The binder covers a surface where helices meet a row of strands, with nonpolar side chains bordered by polar and charged ones. That surface belongs to a trans-1,2-dihydrobenzene-1,2-diol dehydrogenase-like protein from Boreoeutheria, possibly just one domain of it.

Target sequence: PHLSLDPFPVLSSSLYGLQAIWTRFFPAVDALKSALAQGIVGDLRVARAEFGVNLTHVPRAIDAAQAGGSLLDLGIYCVQFISMVFNGQRPEKISAVGRLYETGVDDTVSVLLQYPGGVHASFTCSITAELSNTASVSGTKGMVQ

Starting minibinder, 63 residues: MSEEEKKEKKKRTLKEKLEDIVYLLILYSGDKEAMKEIAKALEKKYGMPPGVIEKKLDMVMNQ

Predicted starting complex, target first:
């Protein structure tokens, strides 16, 4: 059967296409905020996110002059999620690793963010590797994804 | 500088750039005008086009 609901070919050619892909995977920021405020996870321990979409056929995504690359095109949404979970609190330490694509933009990036109390967040983003495109928050009483 | 030293320096420069950008992204909502100035400094430090970080932040954060 035809699966005309695949968003990647249609959406990968525009800047707003990346936001539509993210929104499809993370549809309810207000519901997550409400769940966190209600204490559903208990004491927060870890937040994780990943966003990976092959964008190597999208000229803007691989062009350093247009600020292409996985962090600014994809990872920015992961950071937005983590920042929302922690109410904009400053992490005590940020540690990143990554590799470059042949055009000079970042290809794949993983980041660990360390918060007070030994609470952590991490994300991975990639413009060359497809990822699960999920985000979650976990604590002593459960997980919300 | 040997090829191994060049490769290691590129890794350190990439690591620093990514960490600086993530730090900015975390703080963007706190004091928008101060973060715009930091974004300009990062653009200059890493040879990025002027205004490009702010444009992407506005697009993501204002939706």
């Amino acid at each position: 059967p035809h699966l005309s609901l695949d968003p990647f070919p249609v959406l990968s050619s525009s800047l707003y296409g990346l936001q539509a892909i993210w929104t499809r995977f993370f549809p309810a920021v207000d519901a997550l905020k409400s769940a966190l405020a209600q204490g559903i996870v208990g004491d927060l321990r870890v937040a994780r996110a990943e966003f990976g979409v092959n964008l190597t056929h999208v000229p803007r995504a691989i062009d350093a002059a247009q600020a292409g690359g996985s962090l600014l095109d994809l990872g920015i949404y992961c950071v937005q999620f983590i920042s929302m979970v922690f109410n904009g609190q400053r992490p005590e330490k940020i540690s990143a690793v990554g590799r470059l694509y042949e055009t000079g933009v970042d290809d794949t990036v993983s980041v660990l963010l360390q918060y007070p109390g030994g609470v952590h967040a991490s994300f991975t983003c990639s413009i060359t590797a497809e990822l699960s495109n999920t985000a979650s928050v976990s604590g002593t009483k459960g997980m919300v994804q | 500088m040997s090829e191994e030293e060049k490769k290691e320096k590129k890794k350190r420069t990439l690591k620093e750039k990514l960490e600086d950008i993530v730090y900015l992204l975390i703080l963007y909502s706190g004091d928008k005008e101060a973060m715009k100035e930091i974004a300009k400094a990062l653009e200059k430090k890493y040879g990025m086009p002027p205004g490009v970080i702010e444009k992407k932040l506005d697009m993501v954060m204002n939706q």

Every structure here is computed, and every outcome is a prediction judged at the interface, not a measurement. Each round makes one or more swaps in the parent, the best binder so far.

Problem 1. Does S29L/V60Q leave the binder's predicted affinity intact?

Solution. No, predicted affinity actually increases, and this variant becomes the parent. On the binder's first helix, S29 has no steady partner, whereas the larger L29 rests against target Q80. On the third helix, Q60 keeps valine's contact with target I76 and adds hydrogen bonds to target Y77 and the backbone of target D73. Either swap could help, but they arrive together, so neither can take the credit.

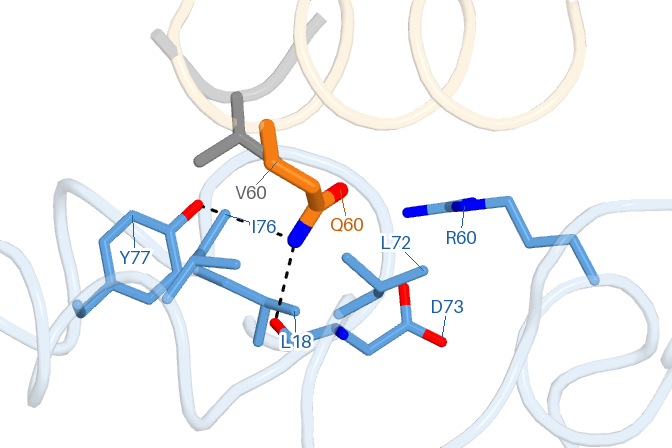
V60Q near target D73, I76 and Y77, with the old side chain gray, the new one orange and target residues blue. Dashes in these pictures mark polar contacts in a single prediction; the description keeps to bonds found in a majority of the models.

Problem 2. What's the likely effect of A34E?

Solution. A gain in binding is predicted, and the swap is carried forward. A34, on the binder's second helix, makes no lasting contact. Glutamate is longer and negatively charged, and it forms a salt bridge with target R90. That pairing probably explains the gain, though packing along the first helix also shifts.

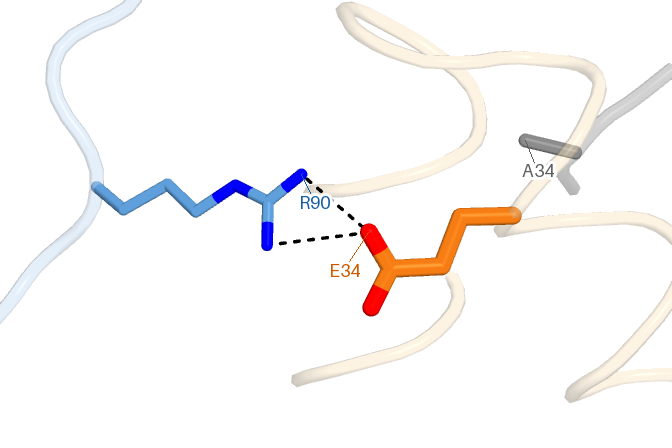
A34E beside target R90.

Problem 3. Is the L18Y variant expected to bind the target worse?

Solution. No, about equally, so the parent stays. On the binder's first helix, tyrosine meets the same partners as leucine: target L71, V97, G98, D106 and V109. The site seems to have room for a ring without rewarding it.

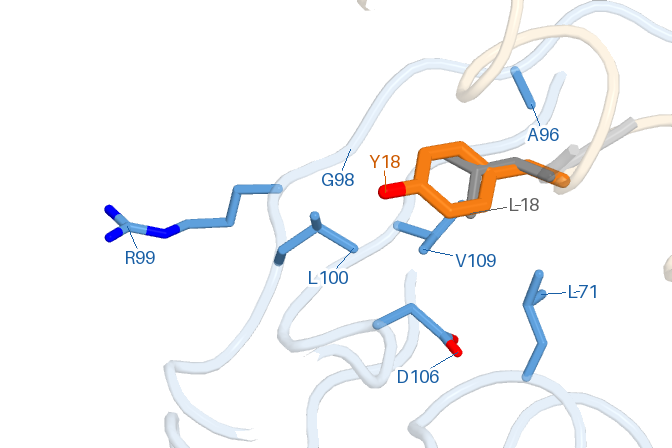
L18Y among target L71, G98, D106 and V109.

Problem 4. Does the I21L/E33D variant gain or lose predicted affinity?

Solution. Neither; predicted affinity is essentially unchanged, and the parent stands. Binder L21 keeps isoleucine's contact with target L71 but gives up target L72, apparently at little cost. Position 33, on the second helix, has no stable target partner with either acid.

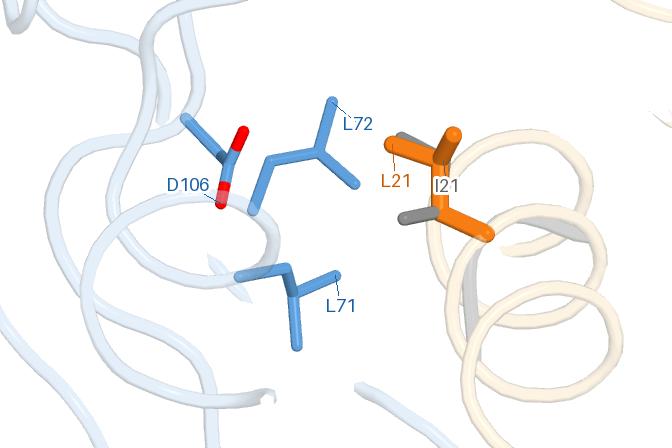
I21L with target L71, L72 and D106.

Problem 5. How does M61S fare against the target compared with the parent?

Solution. It is predicted to fare worse and is dropped. M61, on the binder's third helix, lies against target I76, Y77 and Q80, while the short, polar serine holds none of them. Binder L29, K56 and L57 lose contacts too, suggesting that methionine both fills this patch and supports the packing around it.

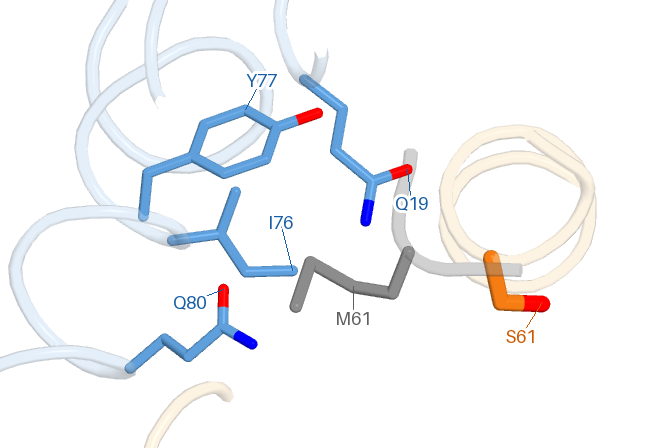
M61S facing target I76, Y77 and Q80.

Problem 6. Does M59L leave the binder's predicted affinity intact?

Solution. Yes, predicted affinity is intact, though the swap is not adopted. M59, on the third helix, touches target L15, whereas leucine only grazes target R60. Binder K56 also loses its hydrogen bond to the backbone of target A67. Neither lost contact appears essential.

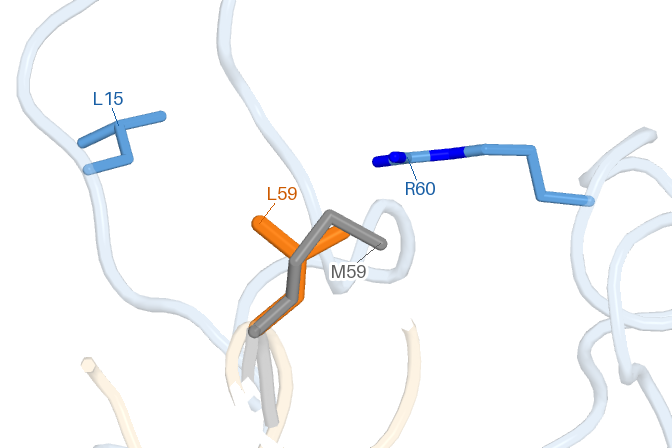
M59L with target L15 and R60.

Problem 7. What's the likely effect of Q63L?

Solution. No real change is predicted, and the parent remains. The binder's last residue makes no steady target contact as glutamine or leucine, so the added nonpolar surface presumably has nothing to cover.

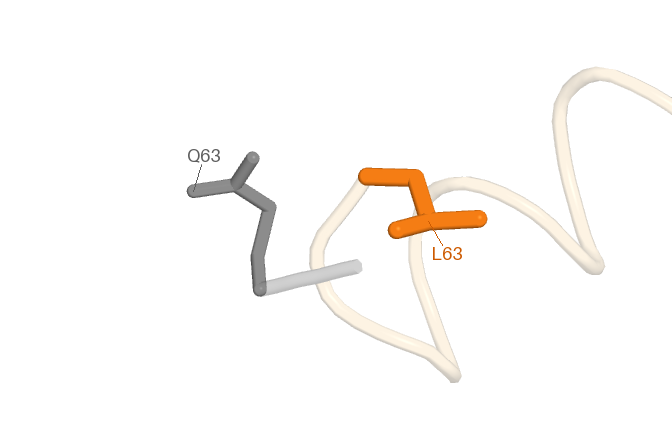
Q63L, with no target residue near enough to be drawn.

Problem 8. Is the M61V variant expected to bind the target worse?

Solution. Yes, far worse in the prediction, so M61 stays. Valine merely brushes target Q19, I76 and Q80 and misses target Y77, while binder L29, K56 and L57 shed the same contacts as with serine. Being nonpolar seems insufficient without methionine's reach. The contacts do not explain why valine costs more than serine.

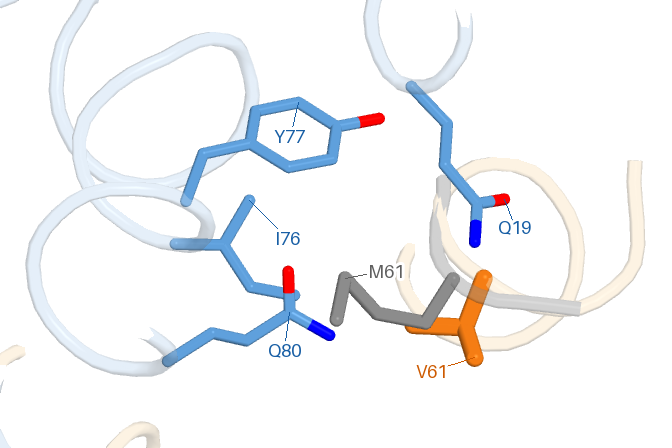
M61V facing target Q19, I76, Y77 and Q80.

Problem 9. Does the V52I variant gain or lose predicted affinity?

Solution. Neither; predicted affinity holds level, and the parent is kept. On the third helix, valine touches target Q66 and A67, and isoleucine only the latter. Binder P49 also slips off target A65. These small contacts with the target loop seem to matter little.

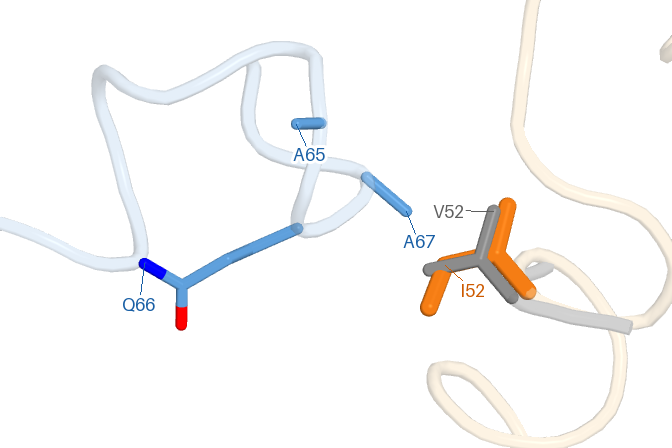
V52I beside target A65, Q66 and A67.

Problem 10. Briefly, how does Y23I fare compared with the parent?

Solution. It is predicted to fare about equally and is not kept. Both side chains reach from the first helix to target I94, although binder I26 loses its own contact there. A nonpolar surface appears to suffice, without tyrosine's ring or hydroxyl.

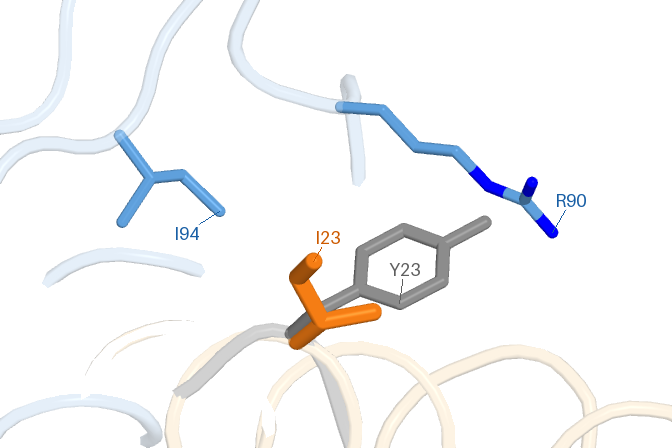
Y23I with target R90 and I94.

Problem 11. Does K56Q/Q60V leave the binder's predicted affinity intact?

Solution. Yes, predicted affinity is intact, and the parent stays. On the third helix, Q56 replaces lysine's salt bridge to target D73 with a hydrogen bond and still touches target A67. V60 loses the hydrogen bond to the backbone of target D73, but sits against target L15, D73 and Y77 and keeps a backbone hydrogen bond to the last. A neutral polar partner may therefore satisfy the aspartate. The tolerated return to valine hints that S29L mattered in the first round, though no variant isolates it.

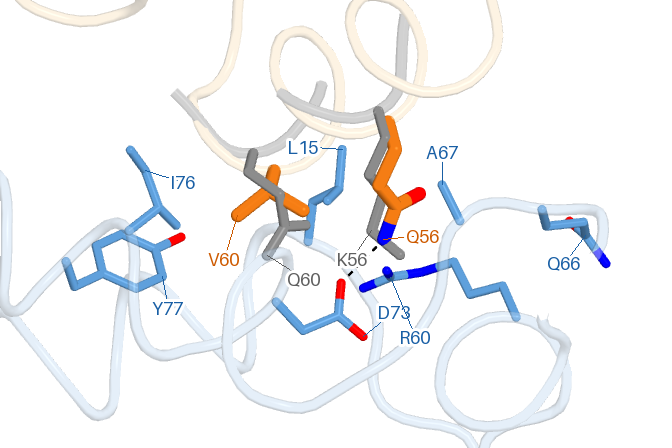
K56Q/Q60V near target L15, A67, D73 and Y77.

Problem 12. What's the likely effect of K56I/M59K?

Solution. A large loss in binding is predicted, and the pair is discarded. Binder I56 cannot pair with target D73 and only skims target A67 and L72, while binder K59 loses methionine's contact with target L15. The first helix loses some packing as well. Since other swaps at both positions are tolerated, taking away the aspartate's polar partner is a plausible cause, but the new charge at 59 may contribute.

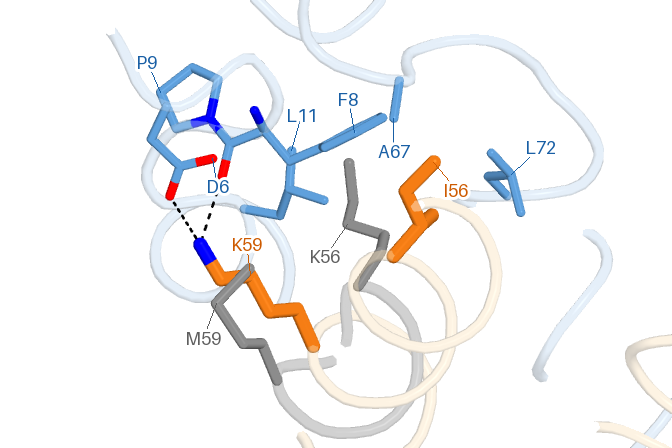
K56I/M59K with target D6, F8, P9, L11, A67 and L72.

Problem 13. Is the L25V/L57W variant expected to bind the target worse?

Solution. Yes, predicted binding is far worse, and the parent stands. On the first helix, the shorter V25 keeps target I76 and V79 but no longer reaches target L71. On the third, W57 retains leucine's contacts with target L72 and I76 and adds a hydrogen bond to the former's backbone. However, binder L29 leaves target I76, and binder M61 leaves target Q80. Valine may open a gap, or tryptophan may displace its neighbours; this round cannot separate the two.

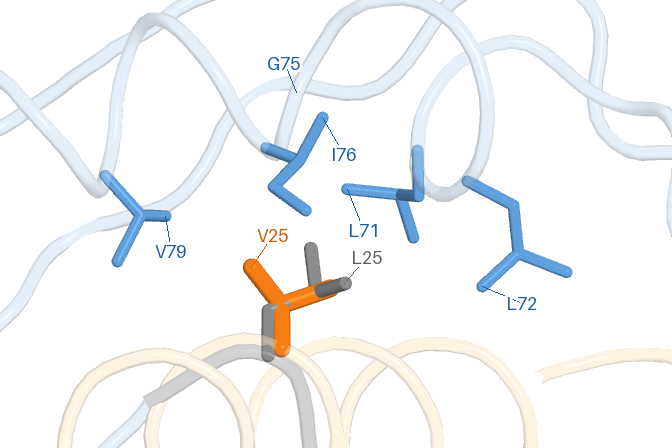
L25V among target L71, I76 and V79.

Problem 14. Does the Y28V variant gain or lose predicted affinity?

Solution. Neither; predicted affinity is about the same, so the parent remains. Y28, on the first helix, scarcely reaches target I76, and valine has no steady partner. Binder L29 loses some packing and binder D31 loses its salt bridge to target R90, while binder Q60 gains a hydrogen bond to target Y77. The contacts leave unclear why those losses cost so little.

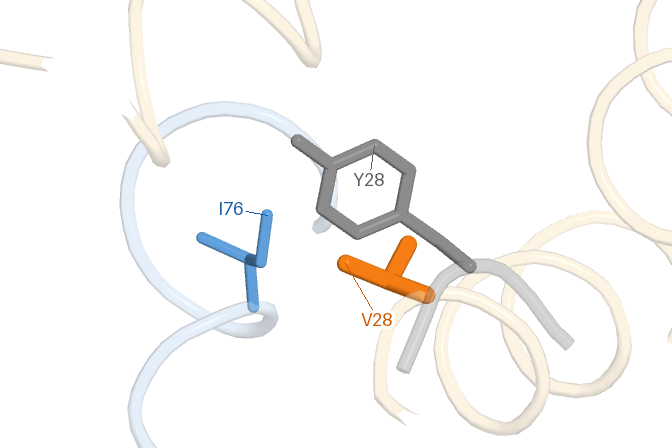
Y28V near target I76.

Problem 15. In short, how does L29I/Q63E fare compared with the parent?

Solution. It is predicted to fare about equally and is not carried forward. Binder I29 gives up target V79 but still covers target I76 and Q80, which seems enough. Binder residue 63 again finds no stable partner.

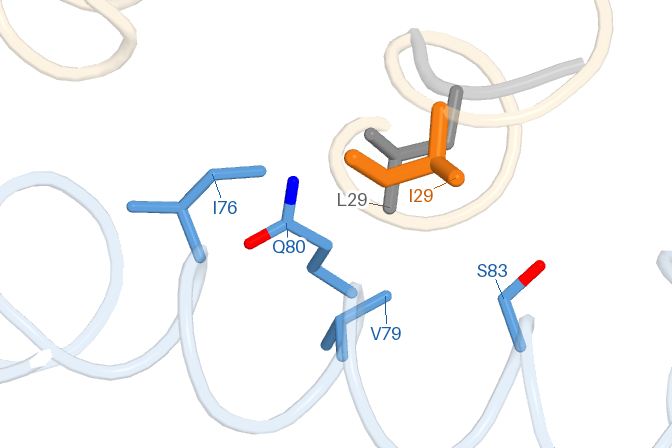
L29I with target I76, V79, Q80 and S83.

Problem 16. Does V52S/M59F leave the binder's predicted affinity intact?

Solution. Yes, predicted affinity is intact, and the parent is retained. Binder S52 trades valine's packing for light touches on target A65 and A67, while F59 leaves target L15 to lean on target R60. Binder K56 moves its hydrogen bond from the backbone of target A67 to that of target R60. The swaps may each be minor, or they may offset one another.

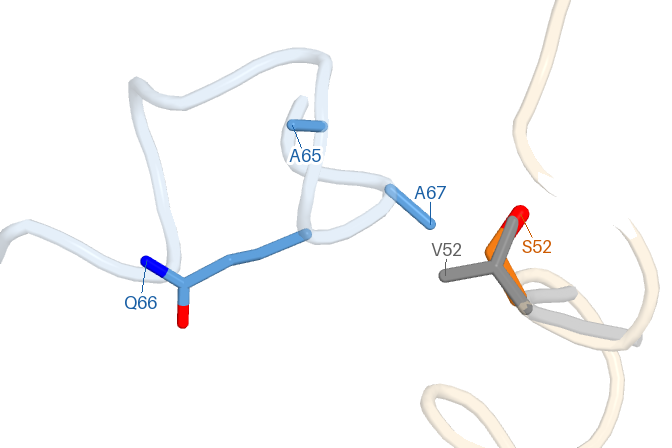
V52S beside target A65, Q66 and A67.

Problem 17. What's the likely effect of K15R/P49S?

Solution. No real change is predicted, and neither swap is kept. On the first helix, R15 loses lysine's hydrogen bond to the backbone of target A96. In a binder loop, S49 only grazes target A65, where proline rests more fully. Both contacts appear dispensable.

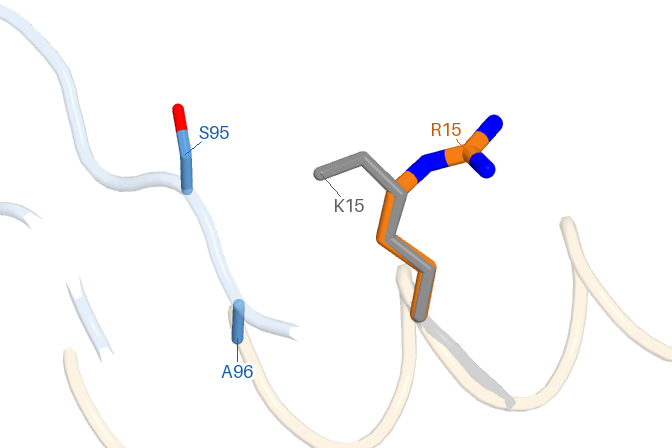
K15R near target S95 and A96.

The best design overall carries S29L/A34E/V60Q. It is predicted to bind far better than the start, and its interface is modelled with confidence.

Final sequence: MSEEEKKEKKKRTLKEKLEDIVYLLILYLGDKEEMKEIAKALEKKYGMPPGVIEKKLDMQMNQ

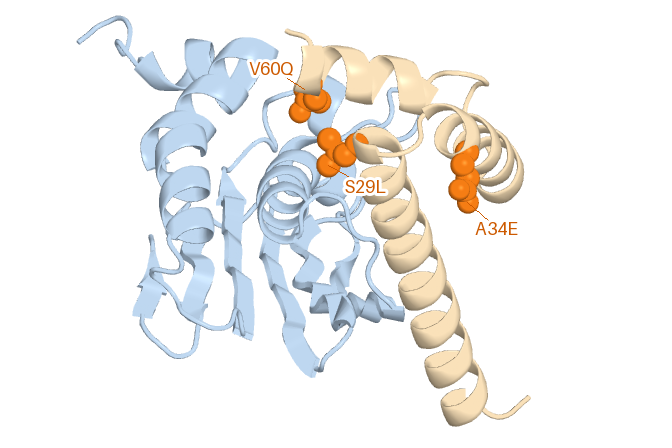
The whole final complex, with the target pale blue, the binder pale orange and the side chains of S29L/A34E/V60Q as orange spheres.

The predictions favor a binder whose first helix lays nonpolar side chains, L18, I21, V22, L25, I26 and L29, across target L71, I76, V79 and the neighbouring strands, with binder E19 hydrogen-bonding to the backbone of target A96. Of these, binder positions 19, 22 and 26 are supported by contacts alone. From the second helix, the predictions favor an acid at 34 to pair with target R90. From the third, they favor a long, flexible nonpolar residue at 61 against target I76, Y77 and Q80, and probably a positive or hydrogen-bonding residue at 56 for target D73.

Binder positions 15, 23, 28, 33, 49, 52, 60 and 63 look more forgiving, as do the nonpolar or aromatic alternatives tried at 18, 21, 29 and 59. The predictions argue against shortening M61 and against two combinations: a nonpolar 56 with a positive 59, and a smaller 25 with a bulky 57.